Antibody Fv design against Marinococcus KhpA

The binder covers a surface of the RNA-binding protein KhpA from Marinococcus made of helical stretches, loops and a short piece of strand, with many acidic side chains and two tyrosines. All structures and outcomes here are model predictions, not measurements.

Target sequence: MKSFAYIILERIVDYPDDINMTESEENGRLLIEVRVHPEDAGKVIGRQGKTIQAVRTLLQAKASAEGKNVRLTLLNDQK

Starting Fv: VH: QVQLQQPGSELVRPGASVKLSCKASGYTVTQPATHWVKQRPGQGLEWIGNIRPVIDKTNYNEKFKRKATLTVDTSSNTAYMELSSLTSEDSAVYFCTVLSRGYWGQGTSVTVSS VL: DVVMTQTPLSLPVSLGDQASISCRSSQSVVNRNGTTMLHWYLQKPGQSPKLLIYKVSKRFSGVPDRFSGSGSGTDFTLKISRVEAEDLGVYFCSQTAQLPVTFGGGTKLEIK

Computed backbone of the complex, before any changes:
């Protein structure tokens, strides 16, 4: 699931070399945590959160096809 | 405040190897890619490669693929570049840099001398 | 590889003059996101390069507004409206849209 998220995010950001991701499992749900370049945070979120919601929707569709749930969190508000 | 600390100079013999350090402070070396750049006197800047520790990925300029090896030590917050089989053509200043953020080390002057 | 060609190689000026430096790329330097990844650096003697302008026209933190960047396609320009002594040195353009990262050959800004 992390690789799929990475491919999507590479096409959104200006600094793909600054993308950091971890994947873990919590309560039967996949958790993907992402940090991007500070200048890319707004691009990932998009106007009114539209872009990050679209990314979440794609991840959820892929996860559901595999019988799983996924949550994506953007960590860029920390510091 | 952000700093990339490099030793000022290294004197090495032909055929030997040298491992150049780049100690980061004010940020975590694993978050951005670290790049390495060569500058010979009177010549421009040449990109050697970069390393992305979180995904364990290293990209090399083809010119340096058999010359340079890039690593990161997360416990010391330090990036390294090892140069092998040194010749006089390797005499240069070598910078570590985080290009995406404008961070540059002061450079290490490597002199290959018999 | 994307070849970055700078002109002139040397630019003699008097303090207070306007200076203009050109950079041409052999290929597009637009990334997948539609952003032009063209940057300008100043390197003073004995120092590392310092980022001045990124993404064609954005001034890096602490860079005076007498520095401006412009351009589109494959042709880019750095301008200094009033040259000061601290501006002397070698200017490089660079692209980060494609690997390998490539740099222009440099333009030395020096006193007449």
């Amino acid at each position: 699931m992390k690789s799929f998220a990475y491919i999507i995010l590479e096409r959104i950001v200006d600094y793909p070399d600054d993308i950091n991701m971890t994947e873990s499992e919590e309560n039967g749900r996949l958790l993907i945590e992402v940090r991007v370049h500070p200048e890319d945070a707004g691009k990932v979120i998009g106007r009114q959160g539209k872009t990050i919601q679209a990314v979440r929707t794609l991840l959820q569709a892929k996860a559901s096809a595999e019988g799983k749930n996924v949550r994506l969190t953007l960590l860029n508000d920390q510091k | 405040q952000v700093q990339l600390q490099q030793p000022g100079s290294e004197l090495v013999r032909p055929g030997a190897s040298v491992k150049l350090s780049c100690k980061a402070s004010g940020y975590t070396v694993t978050q951005p890619a670290t790049h390495w750049v060569k500058q010979r006197p009177g010549q421009g800047l040449e990109w050697i490669g970069n390393i992305r520790p979180v995904i364990d990925k290293t990209n090399y300029n083809e010119k340096f693929k058999r010359k340079a090896t890039l690593t990161v030590d997360t416990s010391s917050n330090t990036a390294y570049m090892e140069l092998s089989s040194l010749t006089s053509e390797d005499s240069a200043v070598y910078f570590c840099t985080v290009l995406s953020r404008g961070y540059w080390g002061q450079g290490t002057s490597v002199t290959v001398s018999s | 590889d994307v070849v970055m060609t700078q002109t002139p190689l040397s630019l003699p000026v008097s303090l207070g003059d306007q200076a203009s430096i050109s950079c041409r790329s052999s290929q597009s330097v637009v990334n997948r996101n539609g952003t032009t990844m063209l940057h300008w650096y100043l390197q003073k003697p004995g120092q590392s390069p310092k980022l001045l302008i990124y993404k064609v026209s954005k001034r890096f933190s602490g860079v005076p507004d007498r520095f401006s960047g412009s351009g589109s396609g494959t042709d880019f320009t750095l301008k200094i409206s009033r040259v000061e002594a601290e501006d002397l040195g070698v200017y490089f353009c660079s692209q980060t849209a494609q690997l390998p990262v490539t740099f222009g050959g440099g333009t030395k800004l020096e006193i007449k």

HC and LC mark the binder's heavy and light chains, each numbered sequentially, and unprefixed residues belong to the target. Each step alters the template, the best design so far.

The first step changes N to K at position 33, T to S at 35 and M to L at 37, all in LC CDR1. The variant is predicted to associate far less readily than the template. LC K33 lacks the asparagine's hydrogen bond to D14, LC S35 keeps its own but loses K43, and LC L37 gives up the packing on D14 and Y15. The looser hold around D14 may be responsible.

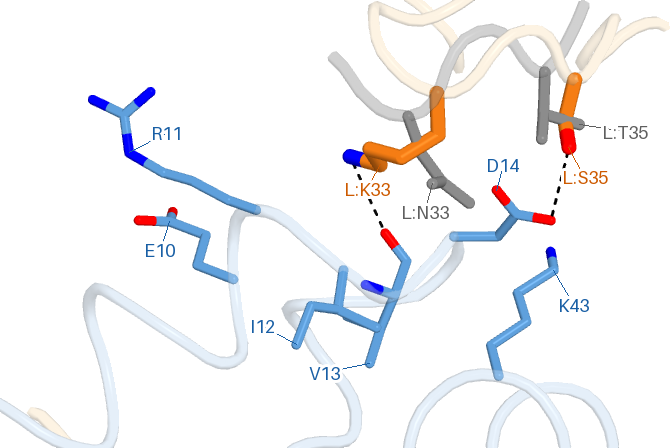
LC N to K at 33 and T to S at 35 near I12, V13, D14 and K43, with old side chains gray, new ones orange and target residues blue. Dashes in these pictures mark polar contacts in a single prediction; the text counts only contacts that most of the models share.

With A to E at HC position 33, N to R at LC 33 and M to H at LC 37, the binder likely ranks far below the template. The old residues touch D17, I12, D14 and Y15, but the variant cannot be placed with confidence, so its contacts offer no explanation.

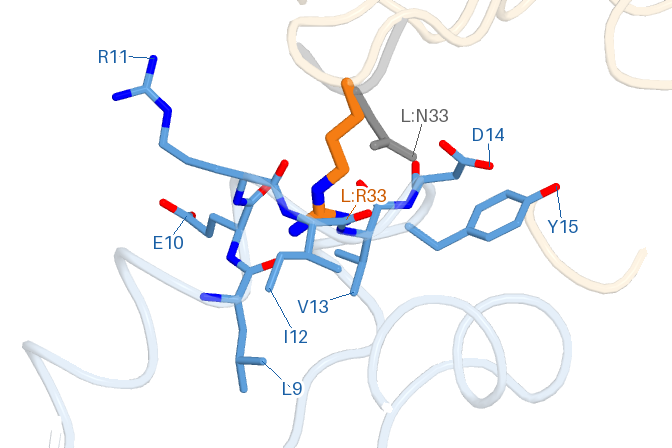
LC N to R at 33 near I12, V13 and D14, with the variant laid onto the earlier pose.

For R to K at HC positions 52 and 101, with R to E at LC 32, the model expects binding to fall. In CDR2, HC K52 still bonds to Y6 and D17 but loses arginine's packing and its bond to the P16 backbone. In CDR3, HC K101 loses the salt bridge to D18. LC E32 trades a bridge to E10 for one to R11. Lysine may be a poor substitute for arginine's broad charged group, though no change is isolated.

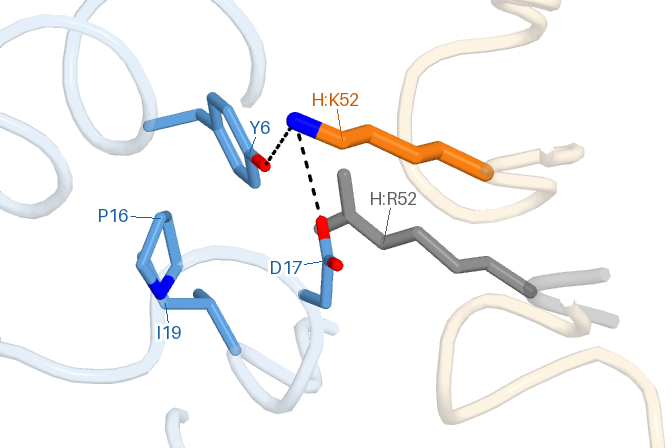
HC R to K at 52 beside Y6, P16 and D17.

Changing K to M at position 55, in LC CDR2, yields a looser predicted binder. Methionine still packs on D14 and Y15 but cannot form salt bridges with D14 and E39. Those pairs apparently outweigh lysine's closeness to the positive K43, even though LC K58 now pairs with E39.

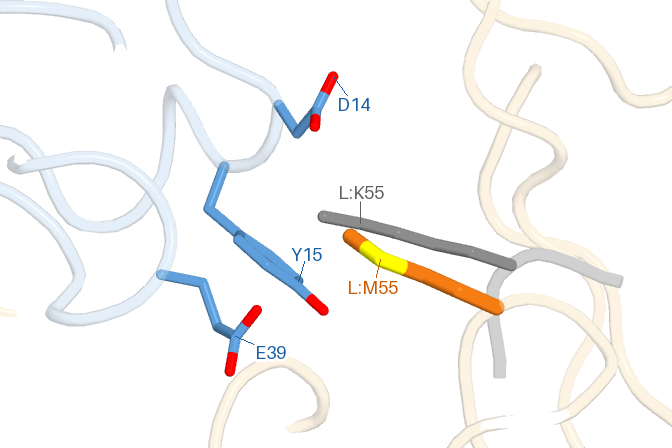
LC K to M at 55 beside D14, Y15 and E39.

The model places P to Y at position 32, in HC CDR1, above the template. Proline only grazes D17 and D18, whereas tyrosine packs against D18. Nearby, HC R52 gains a salt bridge to E10 and HC V54 settles on Y6, while a few hydrogen bonds disappear. The ring probably fills space that proline leaves open. This variant becomes the template.

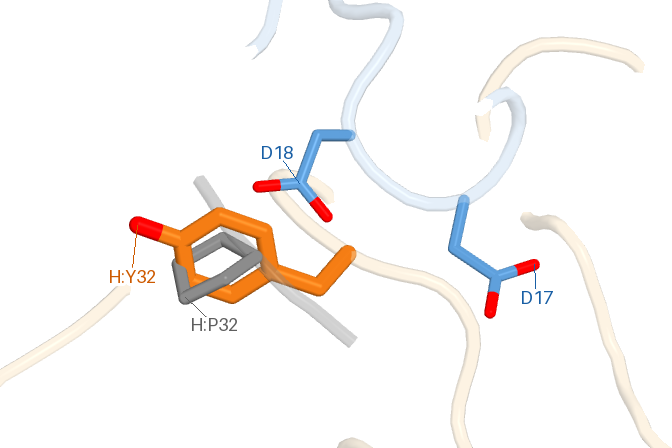
HC P to Y at 32 beside D17 and D18.

Next comes S to G at position 100, in HC CDR3, which is predicted to hurt binding. Serine packs on Y15 and hydrogen bonds to D18, while glycine offers only a backbone bond to H37. The small hydroxyl side chain seems useful for reaching both neighbors.

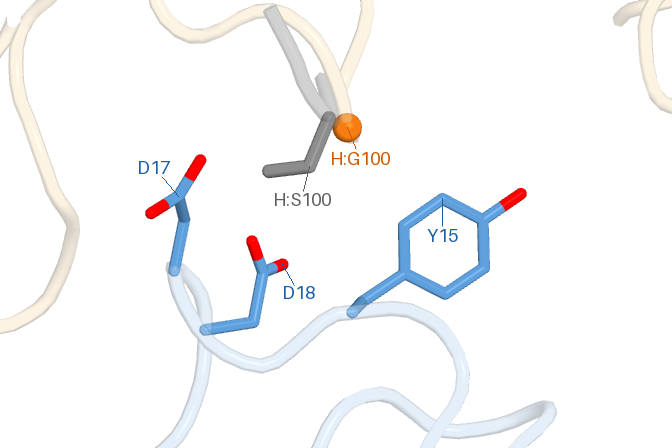
HC S to G at 100 beside Y15, D17 and D18.

A variant with A to G at HC position 33, G to S at HC 102 and T to V at LC 35 is predicted to associate more readily than the template. HC G33 keeps the backbone bond to D17 without alanine's packing, and HC N50 regains a hydrogen bond to that aspartate. LC V35 packs on D14 without threonine's hydrogen bond, and HC 102 has no lasting contact either way. The contacts do not show which change helps. All three enter the template.

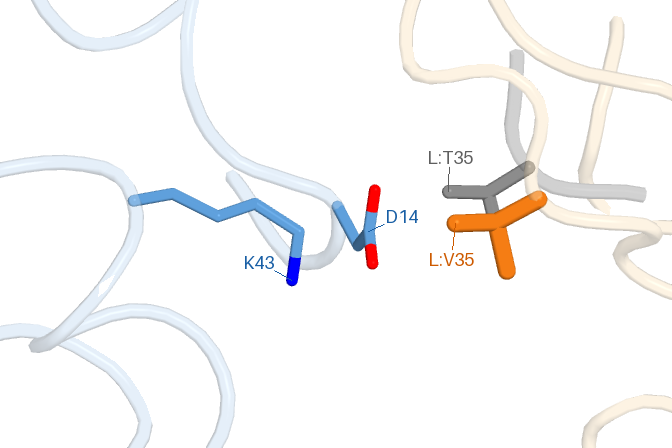
LC T to V at 35 beside D14 and K43.

With K to S at position 57, in HC CDR2, the binder likely ranks alongside the template. A salt bridge to E10 vanishes and serine adds nothing in its place. The bridge appears dispensable, perhaps because HC R52 also pairs with E10. The template keeps lysine.

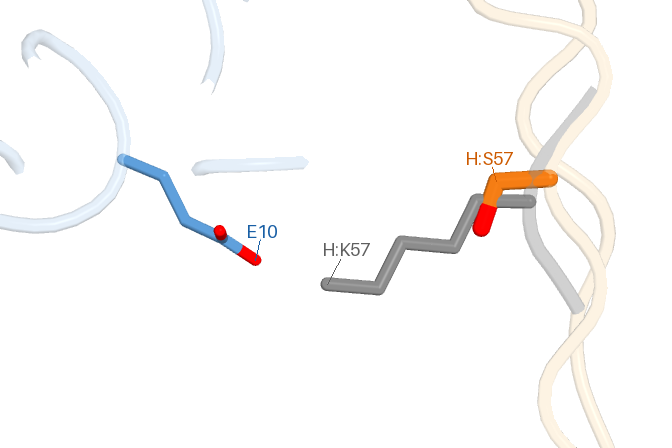
HC K to S at 57 near E10.

For Y to F at HC position 32, M to K at LC 37 and Y to L at LC framework position 54, binding is expected to fall. HC F32 still packs on D18. LC K37 exchanges packing on D14 and Y15 for a bond to the D14 backbone, and LC L54 loses tyrosine's hydrogen bond and packing with E39. Neighboring LC K55 also lets go of D14 and Y15, suggesting that these residues support one another.

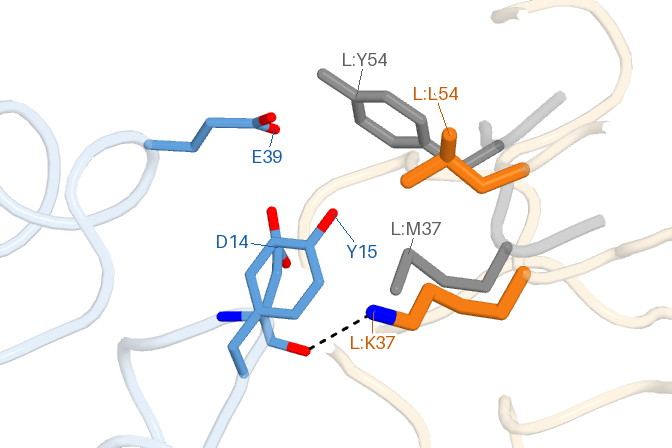
LC M to K at 37 and Y to L at 54 beside D14, Y15 and E39.

Changing T to S at HC position 30, S to P at HC 100 and N to Y at LC 31 yields a much looser predicted binder. HC 30 loses only a glancing contact with N20. HC P100 rests on Y15 but has no hydroxyl for D18, and LC Y31 bonds to the E10 backbone instead of D14. Losing hydrogen bonds to both aspartates is a plausible cause.

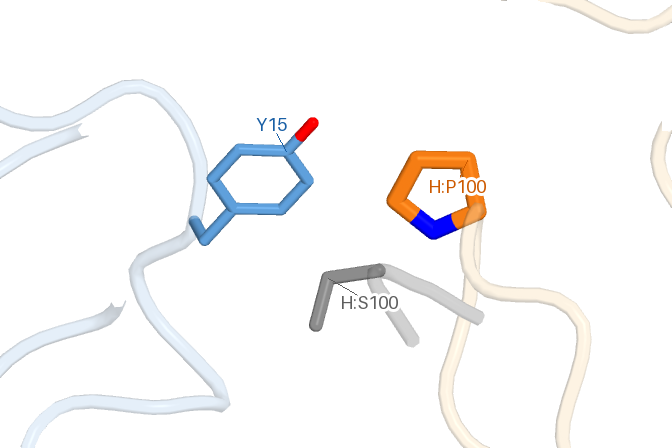
HC S to P at 100 beside Y15, with the old binder laid onto the new pose.

The model places Y to F at HC position 32, on its own, about level with the template. Both rings pack on D18, so the hydroxyl seems unnecessary. This also points to the LC changes as the cost in the earlier variant containing HC F32. Tyrosine stays.

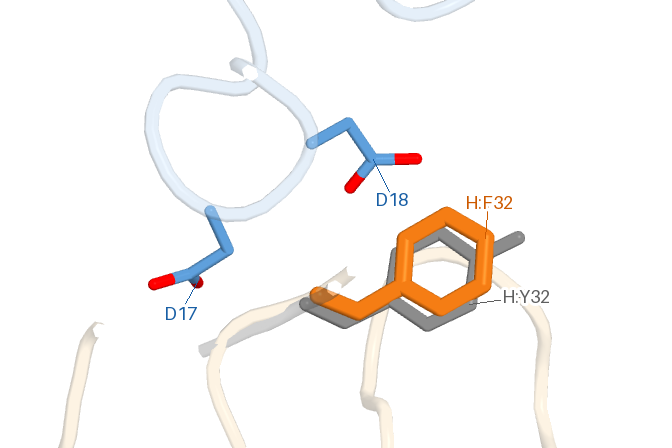
HC Y to F at 32 beside D17 and D18.

The next step takes Q to R at HC position 31, M to L at LC 37 and Y to M at LC 54, and is predicted to hurt binding. HC R31 improves on glutamine's faint contacts, bonding to the D18 backbone and packing on N20. However, LC L37 leaves D14 and Y15, LC M54 touches Y15 instead of E39, and LC K55 again loses D14. The LC losses probably outweigh the added contacts.

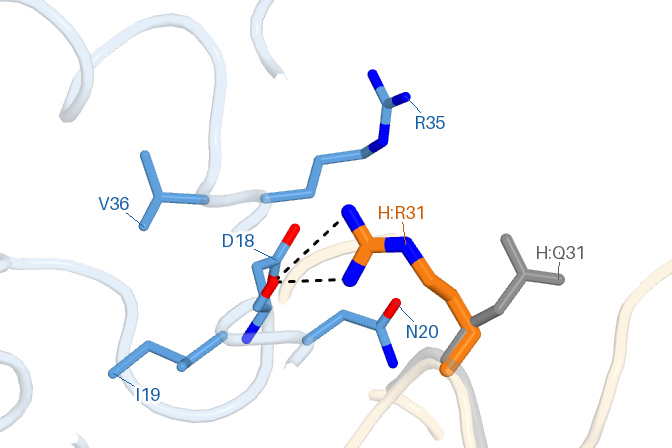
HC Q to R at 31 beside D18, I19 and N20.

The variant with R to Y at HC position 101 is predicted to associate far less readily than the template. The salt bridge to D18 disappears, and tyrosine finds no stable partner. Since lysine also misses this bridge, arginine's reach and shape may matter along with its charge.

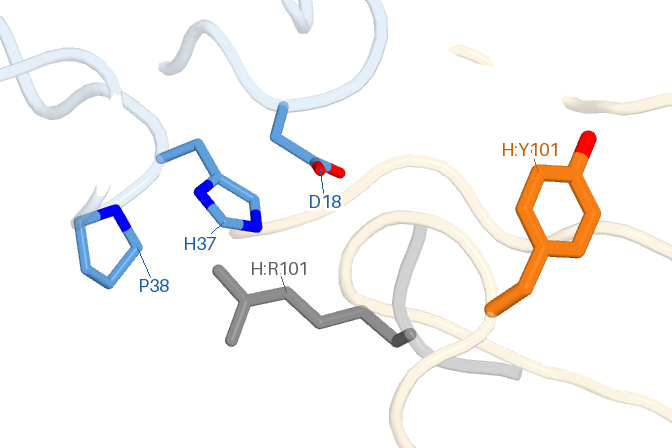
HC R to Y at 101 near D18, H37 and P38.

With Y to D at HC position 32, the binder likely ranks far below the template. Aspartate still touches D18, but it puts a negative charge where a neutral ring lay, and HC R101 loses its bridge to D18. Repulsion and the broken pair would account for the drop.

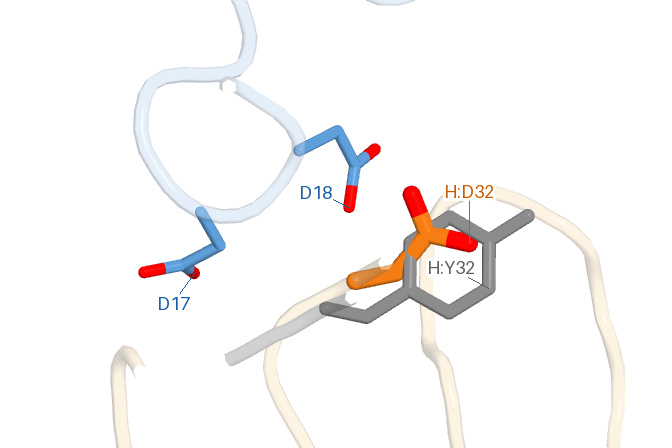
HC Y to D at 32 beside D17 and D18.

For S to F at HC position 100, R to G at LC 32 and Y to R at LC 54, the model expects binding to fall. HC F100 keeps Y15 but loses the bond to D18. LC G32 gives up both packing and a like-charge encounter with R11, and LC R54 replaces tyrosine's contacts with a salt bridge to E39. The missing serine hydroxyl fits the other results at HC 100, though any of the three could contribute.

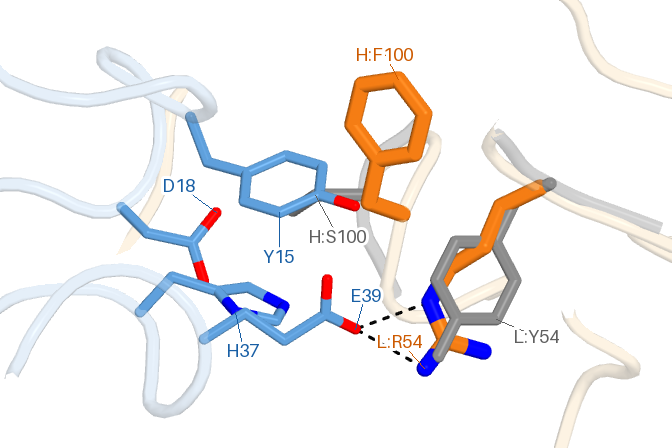
LC Y to R at 54 and HC S to F at 100 beside Y15, D18 and E39.

Changing K to W at LC position 55 yields a looser predicted binder. Tryptophan hydrogen bonds to Y15 and packs on Y15 and E39, but both salt bridges are gone. As with methionine, neutral bulk seems unable to replace a positive charge between D14 and E39.

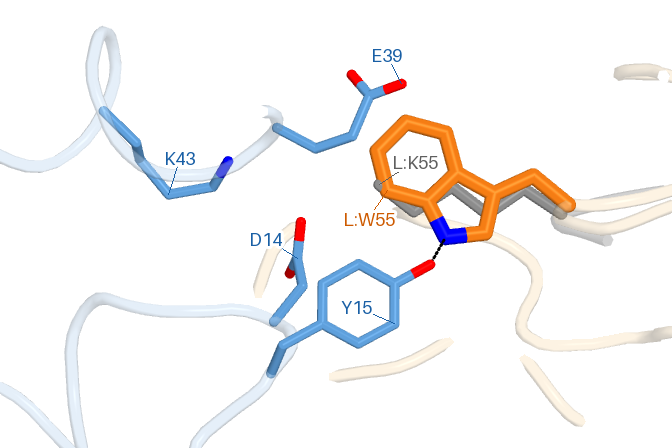
LC K to W at 55 beside D14, Y15, E39 and K43.

The best design overall carries HC Y32, G33 and S102 with LC V35. It is predicted to bind far better than the starting Fv, with a confidently modelled interface.

Final Fv: VH: QVQLQQPGSELVRPGASVKLSCKASGYTVTQYGTHWVKQRPGQGLEWIGNIRPVIDKTNYNEKFKRKATLTVDTSSNTAYMELSSLTSEDSAVYFCTVLSRSYWGQGTSVTVSS VL: DVVMTQTPLSLPVSLGDQASISCRSSQSVVNRNGVTMLHWYLQKPGQSPKLLIYKVSKRFSGVPDRFSGSGSGTDFTLKISRVEAEDLGVYFCSQTAQLPVTFGGGTKLEIK

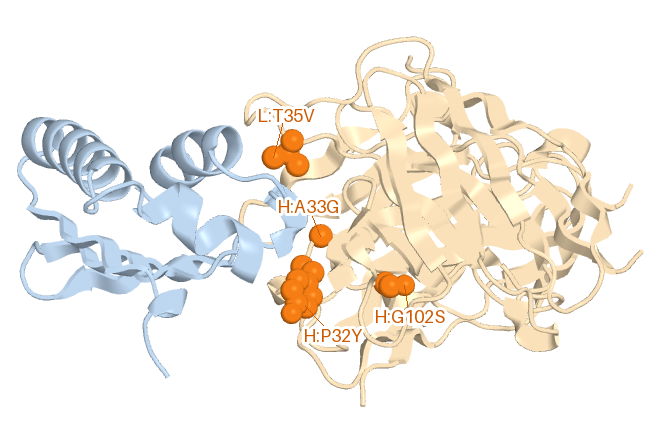
The whole final complex, with the target pale blue, the binder pale orange and side chains that differ from the start as orange spheres.

The predictions favor a binder that meets the target's acidic residues with positive charges and hydrogen bond donors. Around D18, they favor arginine at HC 101, serine at HC 100 and an aromatic ring, tyrosine or phenylalanine, at HC 32. D17 is held by HC R52, H35 and N50 and the backbone of HC G33, while HC V54 and I55 cover Y6. Between D14 and E39, the preference is for lysine at LC 55. Evidence from combined changes also supports keeping LC N31 and N33 as donors to D14, LC M37 against D14 and Y15, and LC Y54 against E39.

The bridge from HC 57 to E10 appears optional. The changes to avoid, as modelled, are a negative charge beside D18, loss of the HC 100 hydroxyl, and neutral bulk in place of HC R101 or LC K55.